Fitting a small helical binder to a STAS domain

The STAS domain-containing protein from Neptunomonas poses a problem of mixed chemistry. Its binding site spreads across helices and loops, with greasy side chains lying among serines, charged groups and exposed backbone. A binder has to cover the hydrocarbon without burying polar groups that have no partner. Ours is a 68-residue minibinder. Every structure and every shift in binding here comes from computation, and none from measurement.

Target sequence: MSASLQLIDIAEGGQRIFIESDLLFSSVIAVREAAEKAISDAQADCVIDFSRVNQADSSALSFCLCCMRLAKRLNKTLAFECLPADMASISDLVGLDHFSSNQAESGY

Starting binder: SESLKEELYEAIRQAANVIGEKPADLVLVLAEEVIEQGKTKGLSEEELDKRLKKLIEIIKKEIEKAKQ

The binder's second helix runs from target I29 past L61 and L65 to the loop spanning G95 to H98. Its third helix reaches from target V94 to F25. All changes are in the binder, and each mutant is compared with the working design, the best one so far.

Q: Binder P23 touches target I29, V27 touches target F25, Q37 meets target L96 and H98, and R51 lies against target V94 and G95, hydrogen bonding to the G95 backbone. Would P23F, V27Y, Q37A and R51I together bind less well?

A: Yes, the prediction is weaker binding. F23 shifts to target F25 and Y27 bonds to target S58, but A37 only grazes the loop and I51 keeps just target V94. Binder E33 also loses its bond to target H98. A looser hold on that loop may outweigh new salt bridges to target R32 and R69.

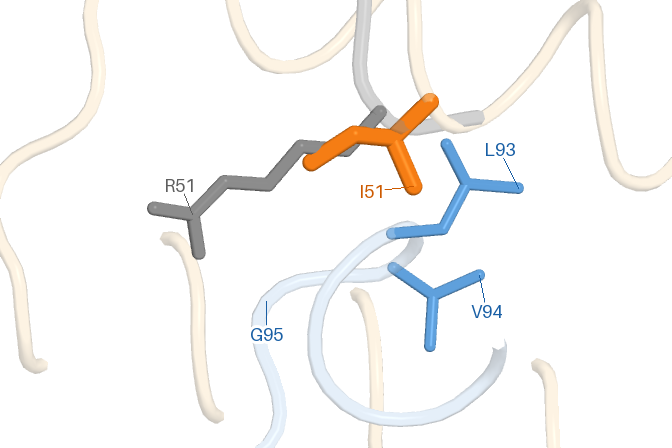
R51I beside target L93, V94 and G95, with the old side chain gray, the new one orange and target residues blue. Each close-up shows one of several predicted models, with close polar atoms joined by dashes; only those that persist from model to model count as bonds in the text.

Q: Binder E62 touches target F25, D57 and S58, hydrogen bonding to the serine's side chain and backbone despite the like charge on D57. Is E62D likely to strengthen binding?

A: No, it is predicted to be about neutral. The shorter acid keeps the bonds and remains near target D57, so the chemistry changes little. The working design stays.

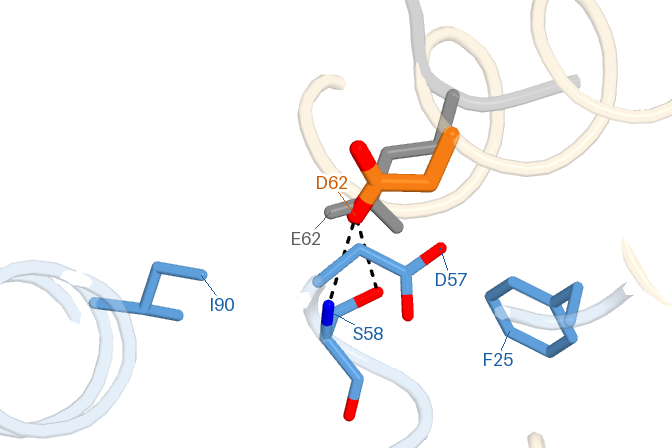
E62D with target F25, D57, S58 and I90.

Q: Binder L30 rests against target S58 and L61, while E32 has no lasting contact. How does a mutant with L30Q and E32R compare in affinity?

A: Its predicted affinity falls short. Q30 hydrogen bonds to target S62 and the S58 backbone but leaves L61, and R32 still finds no partner. Polar bonds may be poor payment for lost hydrophobic contact, though the two changes are not separated.

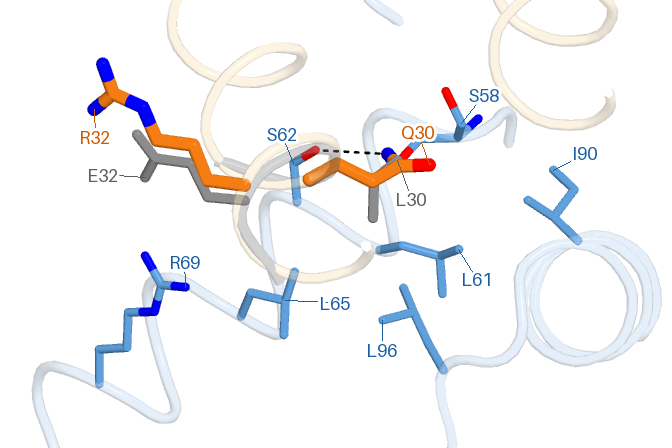
L30Q and E32R with target S58, L61, S62, L65, R69, I90 and L96.

Q: Binder K53, on the third helix, has no steady contact with the target. How would K53R change engagement?

A: It strengthens engagement in the model, and K53R enters the working design. The arginine makes no steady contact either, and binder I59 slips off target F25, so the contacts do not explain the gain.

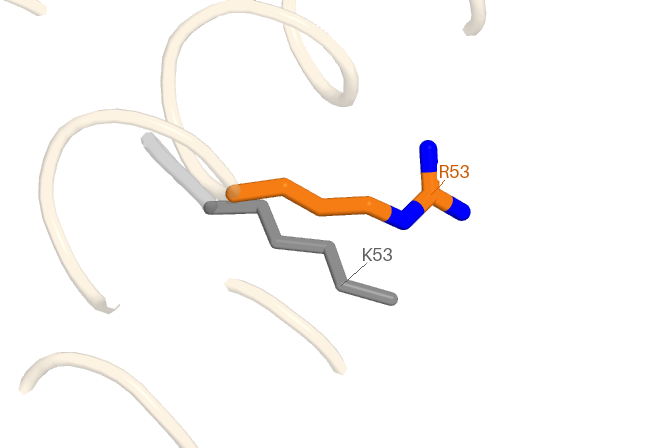
K53R, with no target residue near enough to draw.

Q: Binder I19 touches target F25, and L26 nestles among target V28, I29, R32 and S62. Binder E33 pairs with target R69 and H98, while R51 bonds to target G95. How do I19L, L26S, E33W and R51Y alter recognition?

A: Predicted recognition worsens greatly, and the model cannot place the binder reliably. Removing a well-surrounded leucine and two charged partners at once could account for this, but no single change can be blamed.

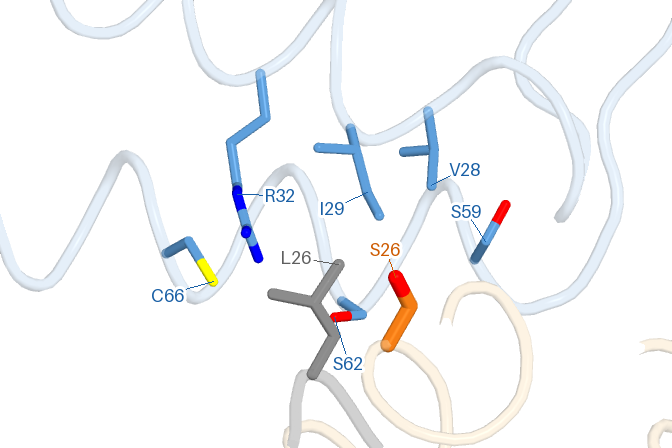
L26S with target V28, I29, R32, S59, S62 and C66.

Q: Binder K54 only brushes target L93, and I59 now has no steady contact. Would K54R with I59L bind less well?

A: No, the pair is predicted to bind better, and both are carried forward. R54 lies against target L93 and hydrogen bonds to its backbone, while L59 grazes target F25 and S58. Arginine's longer reach to a backbone carbonyl is a plausible cause, though the leucine may contribute.

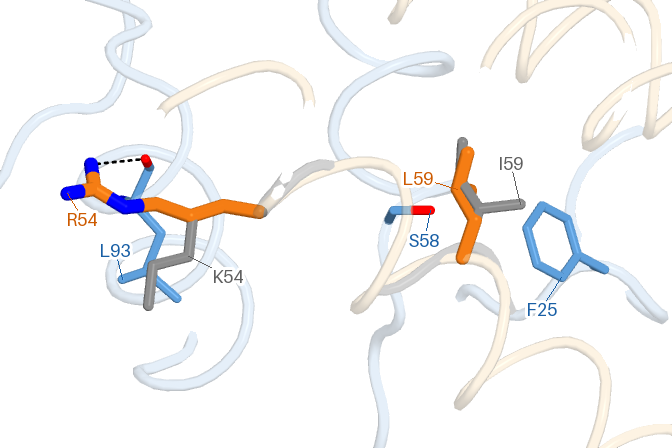
K54R and I59L with target F25, S58 and L93.

Q: Binder E62 still bonds to target S58, beside F25 and D57. With R53, R54 and L59 in place, is E62D likely to strengthen binding?

A: No, here it is predicted to weaken it. D62 keeps the bonds, binder K22 forms a salt bridge with target E33, and L59 settles against target F25. These contacts do not explain the loss, but the earlier neutral result suggests that background matters.

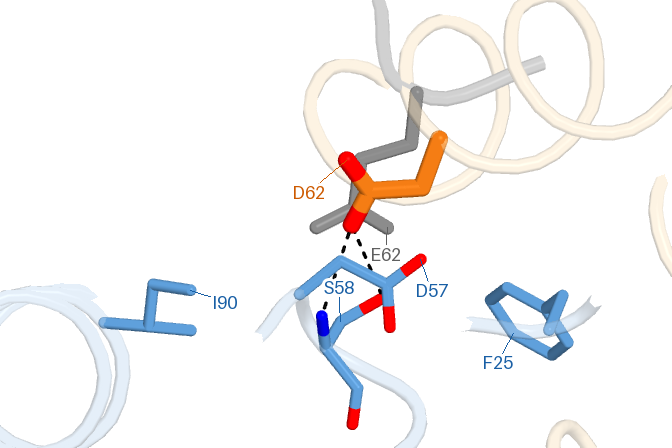
E62D with target F25, D57, S58 and I90.

Q: Binder P23, near the start of the second helix, touches target F25 and I29. How does P23E compare in affinity?

A: It closely matches the working design in predicted affinity and is not adopted. E23 touches the same residues, probably through its hydrocarbon stem, so the proline ring seems dispensable.

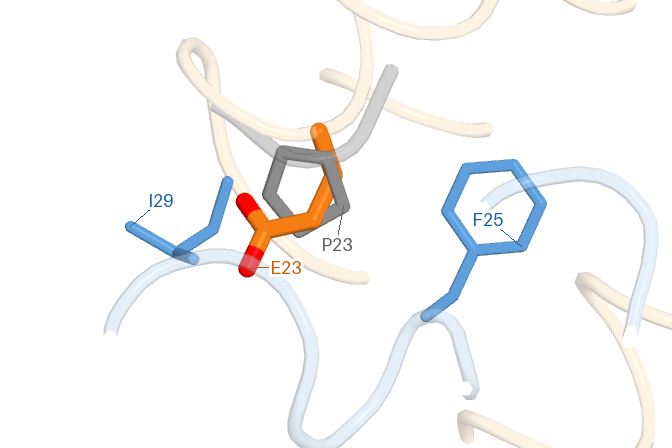
P23E with target F25 and I29.

Q: Binder P23 touches target F25 and I29, L30 meets target S58 and L61, I58 touches target L93, and E62 bonds to target S58. How would P23L, L30F, I58A and E62D change engagement?

A: They weaken it sharply in the model. F30 reaches further, to target V94 and L96, but L23 loses target F25 and A58 only skims target S58. D62 keeps its bonds. The ring may crowd the interface while the alanine leaves a gap.

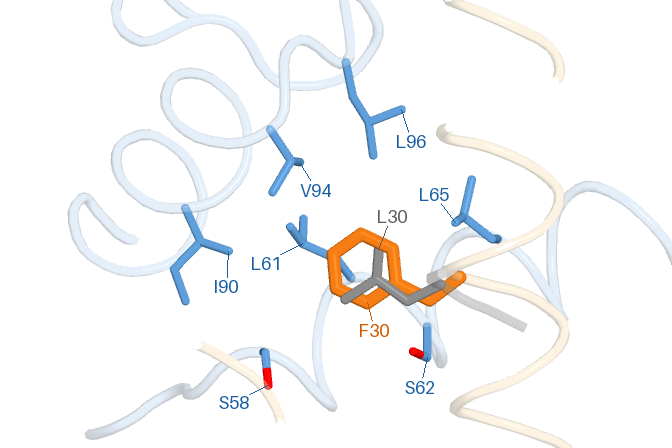
L30F with target S58, L61, S62, L65, I90, V94 and L96.

Q: Binder V29 lies against target L65, and E62 bonds to target S58. How do V29T and E62D alter recognition?

A: Predicted recognition worsens. T29 touches target L65 and C66, bringing a hydroxyl to a greasy spot, while D62 keeps its bonds. Since E62D alone already loses ground in this background, the threonine's effect is unclear.

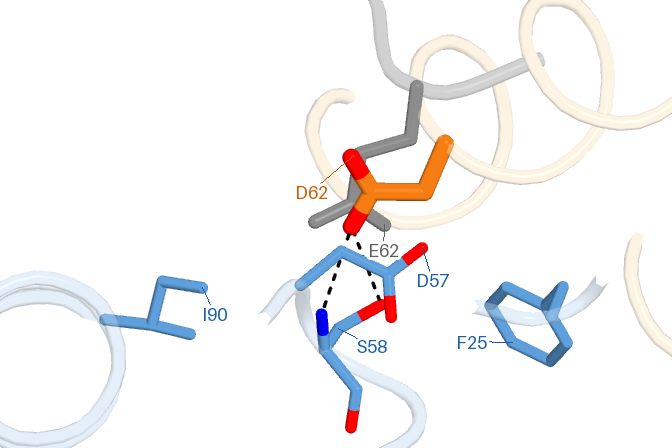
E62D with target F25, D57, S58 and I90.

Q: Binder P23 touches target F25 and I29, E62 bonds to target S58, and neither L52 nor K67 has a steady contact. Would P23E, L52I, E62D and K67A together bind less well?

A: No, they are predicted to bind better, and all four join the working design. E23 and D62 keep much the same partners, while I52 and A67 stay off the target. Binder K22 pairs with target E33 and L59 meets target F25, but both contacts also appear in mutants that do not improve. Neither P23E nor E62D helps alone, so the gain may come from the combination or from effects within the binder.

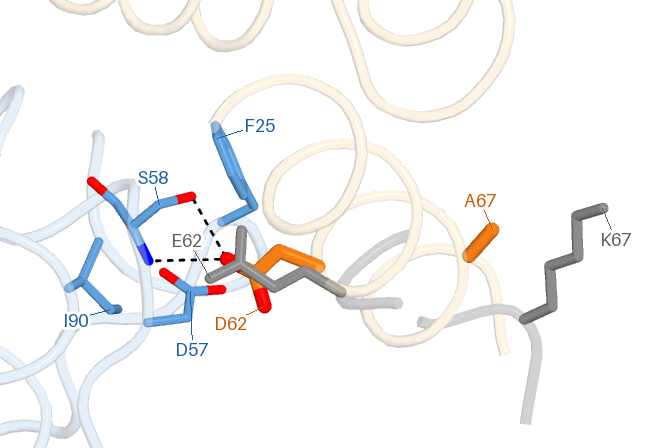
E62D and K67A with target F25, D57, S58 and I90.

Q: Binder E33 touches target L65 and L96 and bonds to H98. Binder R51 lies along target V94 and G95, I58 meets target I90, and A66 meets target F25. Are E33Q, R51W, I58L and A66I likely to strengthen binding?

A: No, the predicted loss is large. Q33 keeps the bond but leaves target L96, and the other three keep their partners. Binder Q37 loses target H98, and L59 loses target F25. Added bulk or lost charge may disturb the fit, but the contacts single out no cause.

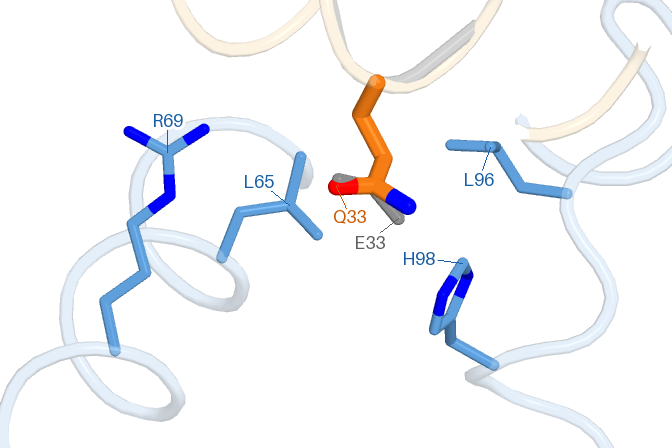
E33Q with target L65, R69, L96 and H98.

Q: Binder E33 sits between target L65 and L96 while bonding to H98. How does E33L alone compare in affinity?

A: It falls short in the prediction. L33 touches both target leucines but loses H98 altogether. This position seems to need a polar tip as well as a greasy stem.

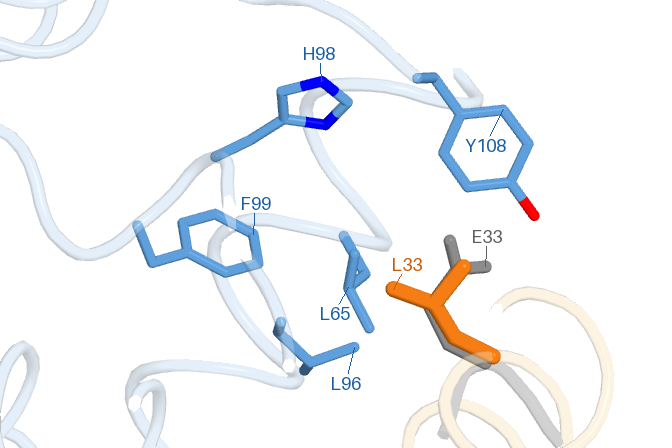
E33L with target L65, L96, H98, F99 and Y108.

Q: Binder I58 rests against target I90. How would I58W change engagement?

A: It weakens modelled engagement severely. W58 touches target I90 and S58, but binder L30 loses target S58, L55 loses target V94, and the K22 salt bridge breaks. The indole probably props the two surfaces apart.

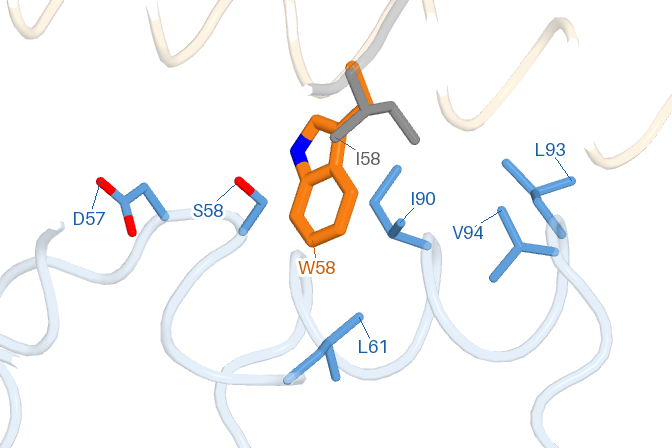
I58W with target D57, S58, L61, I90, L93 and V94.

Q: Binder V27 touches target F25, V29 meets target L65 and C66, R51 lies along target V94 and G95, and D62 bonds to target S58. How do V27L, V29M, R51T and D62K alter recognition?

A: Predicted recognition is far worse. L27 keeps target F25, but M29 leaves target L65 for S62 and R69, and T51 loses target G95. K62 removes the like charge beside target D57, yet forms no salt bridge and gives up the S58 bonds. Those bonds may matter more than the repulsion, although the other changes cloud the comparison.

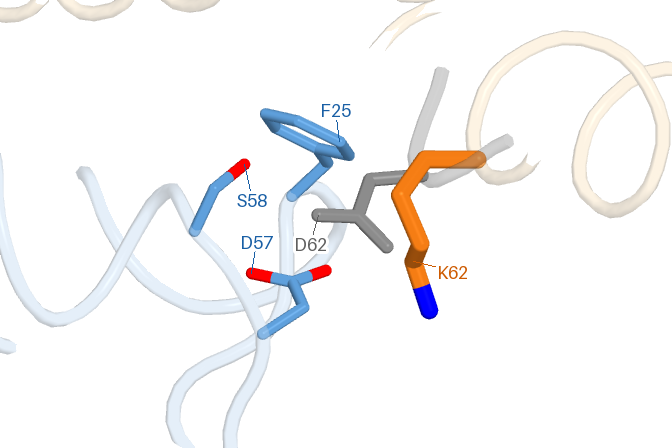
D62K with target F25, D57 and S58.

Q: Binder L26 sits among target V28, I29, R32 and S62, and L30 meets target S58 and L61. Binder R54 bonds to the backbone of target L93, and L59 touches target F25. Would L26I, L30I, R54F and L59Y bind less well?

A: Yes, much less well by prediction. I26 trades target R32 for F25 and C66, I30 trades target S58 for L65 and L96, and Y59 bonds to target S58 and S62. F54 cannot keep the backbone bond. That loss, or the altered shapes, may outweigh the new contacts.

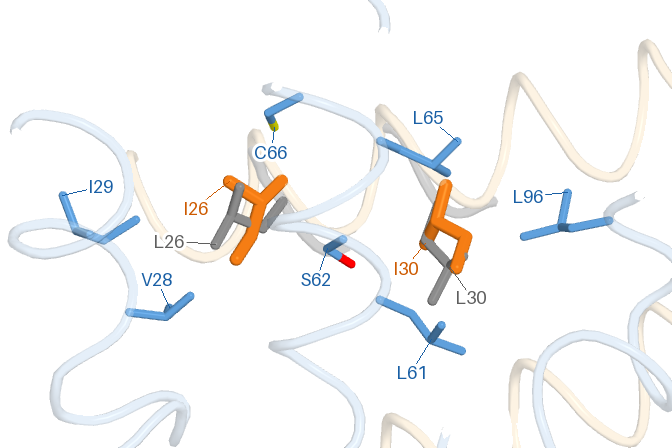
L26I and L30I with target V28, I29, L61, S62, L65, C66 and L96.

Q: Binder E23 touches target F25 and I29. Is E23W likely to strengthen binding?

A: No, it is predicted to weaken it greatly. W23 keeps both hydrophobic neighbours, but binder L26 loses target V28 and Q37 loses target H98. A position that accepts proline or glutamate may lack room for so large a ring.

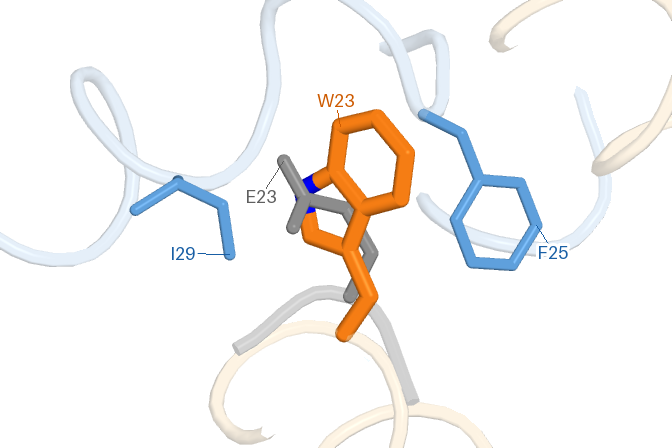
E23W with target F25 and I29.

Q: Binder K22 and K41 form salt bridges with target E33 and D97 respectively, L26 sits against target V28, I29, R32 and S62, and D62 bonds to target S58. How does a mutant with K22R, L26M, K41R and D62M compare in affinity?

A: Its predicted affinity falls far short. Both arginines keep their bridges and M26 adds target F63, but M62 retains only target F25. Binder V27, L30 and E33 also lose contacts. The missing S58 bonds are again a suspect, though not an isolated one.

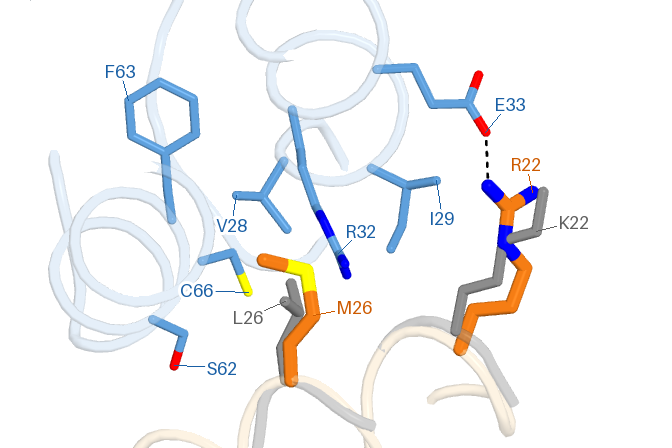
L26M and K22R with target V28, I29, R32, E33, S62, F63 and C66.

The best design overall carries P23E, L52I, K53R, K54R, I59L, E62D and K67A. It is predicted to bind far better than the start, with a confidently modelled interface.

Final binder: SESLKEELYEAIRQAANVIGEKEADLVLVLAEEVIEQGKTKGLSEEELDKRIRRLIEILKKDIEKAAQ

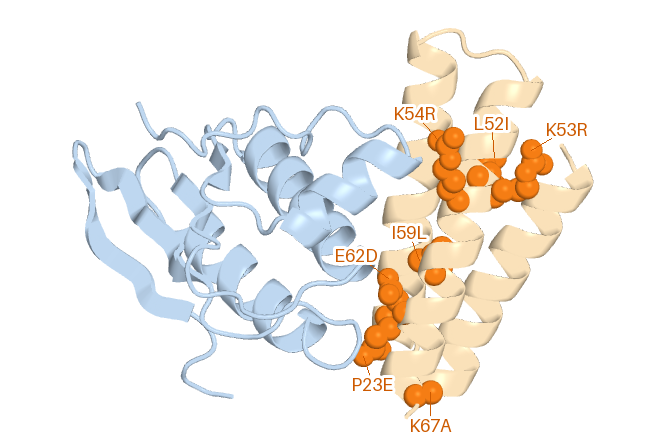
The final complex, with the target pale blue, the binder pale orange and side chains that differ from the start as orange spheres.

The predictions favor a hydrophobic centre of modestly sized side chains. Binder L26 covers target V28 and I29, L30 meets target L61, and V29 meets target L65. Binder V34, L55 and I58 cover the patch formed by target I90, V94 and L96, while I19, V27, L59 and A66 gather around target F25.

Around that centre, the favored design places polar groups beside specific partners. Binder glutamate 33 bonds to target H98, an acid at binder 62 bonds to target S58, and binder arginine 54 reaches the backbone of target L93. Binder lysines 22 and 41 pair with target E33 and D97. Arginine is also favored at binder 53, for reasons the contacts do not reveal.

The clearest things to avoid are tryptophan at binder 23 or 58 and leucine in place of glutamate 33. Mutants that replace binder L26, L30 or R51, or remove the acid at 62, also fare worse in the predictions, though always with other changes alongside. On this target, the model appears to reward a close fit more than extra contacts.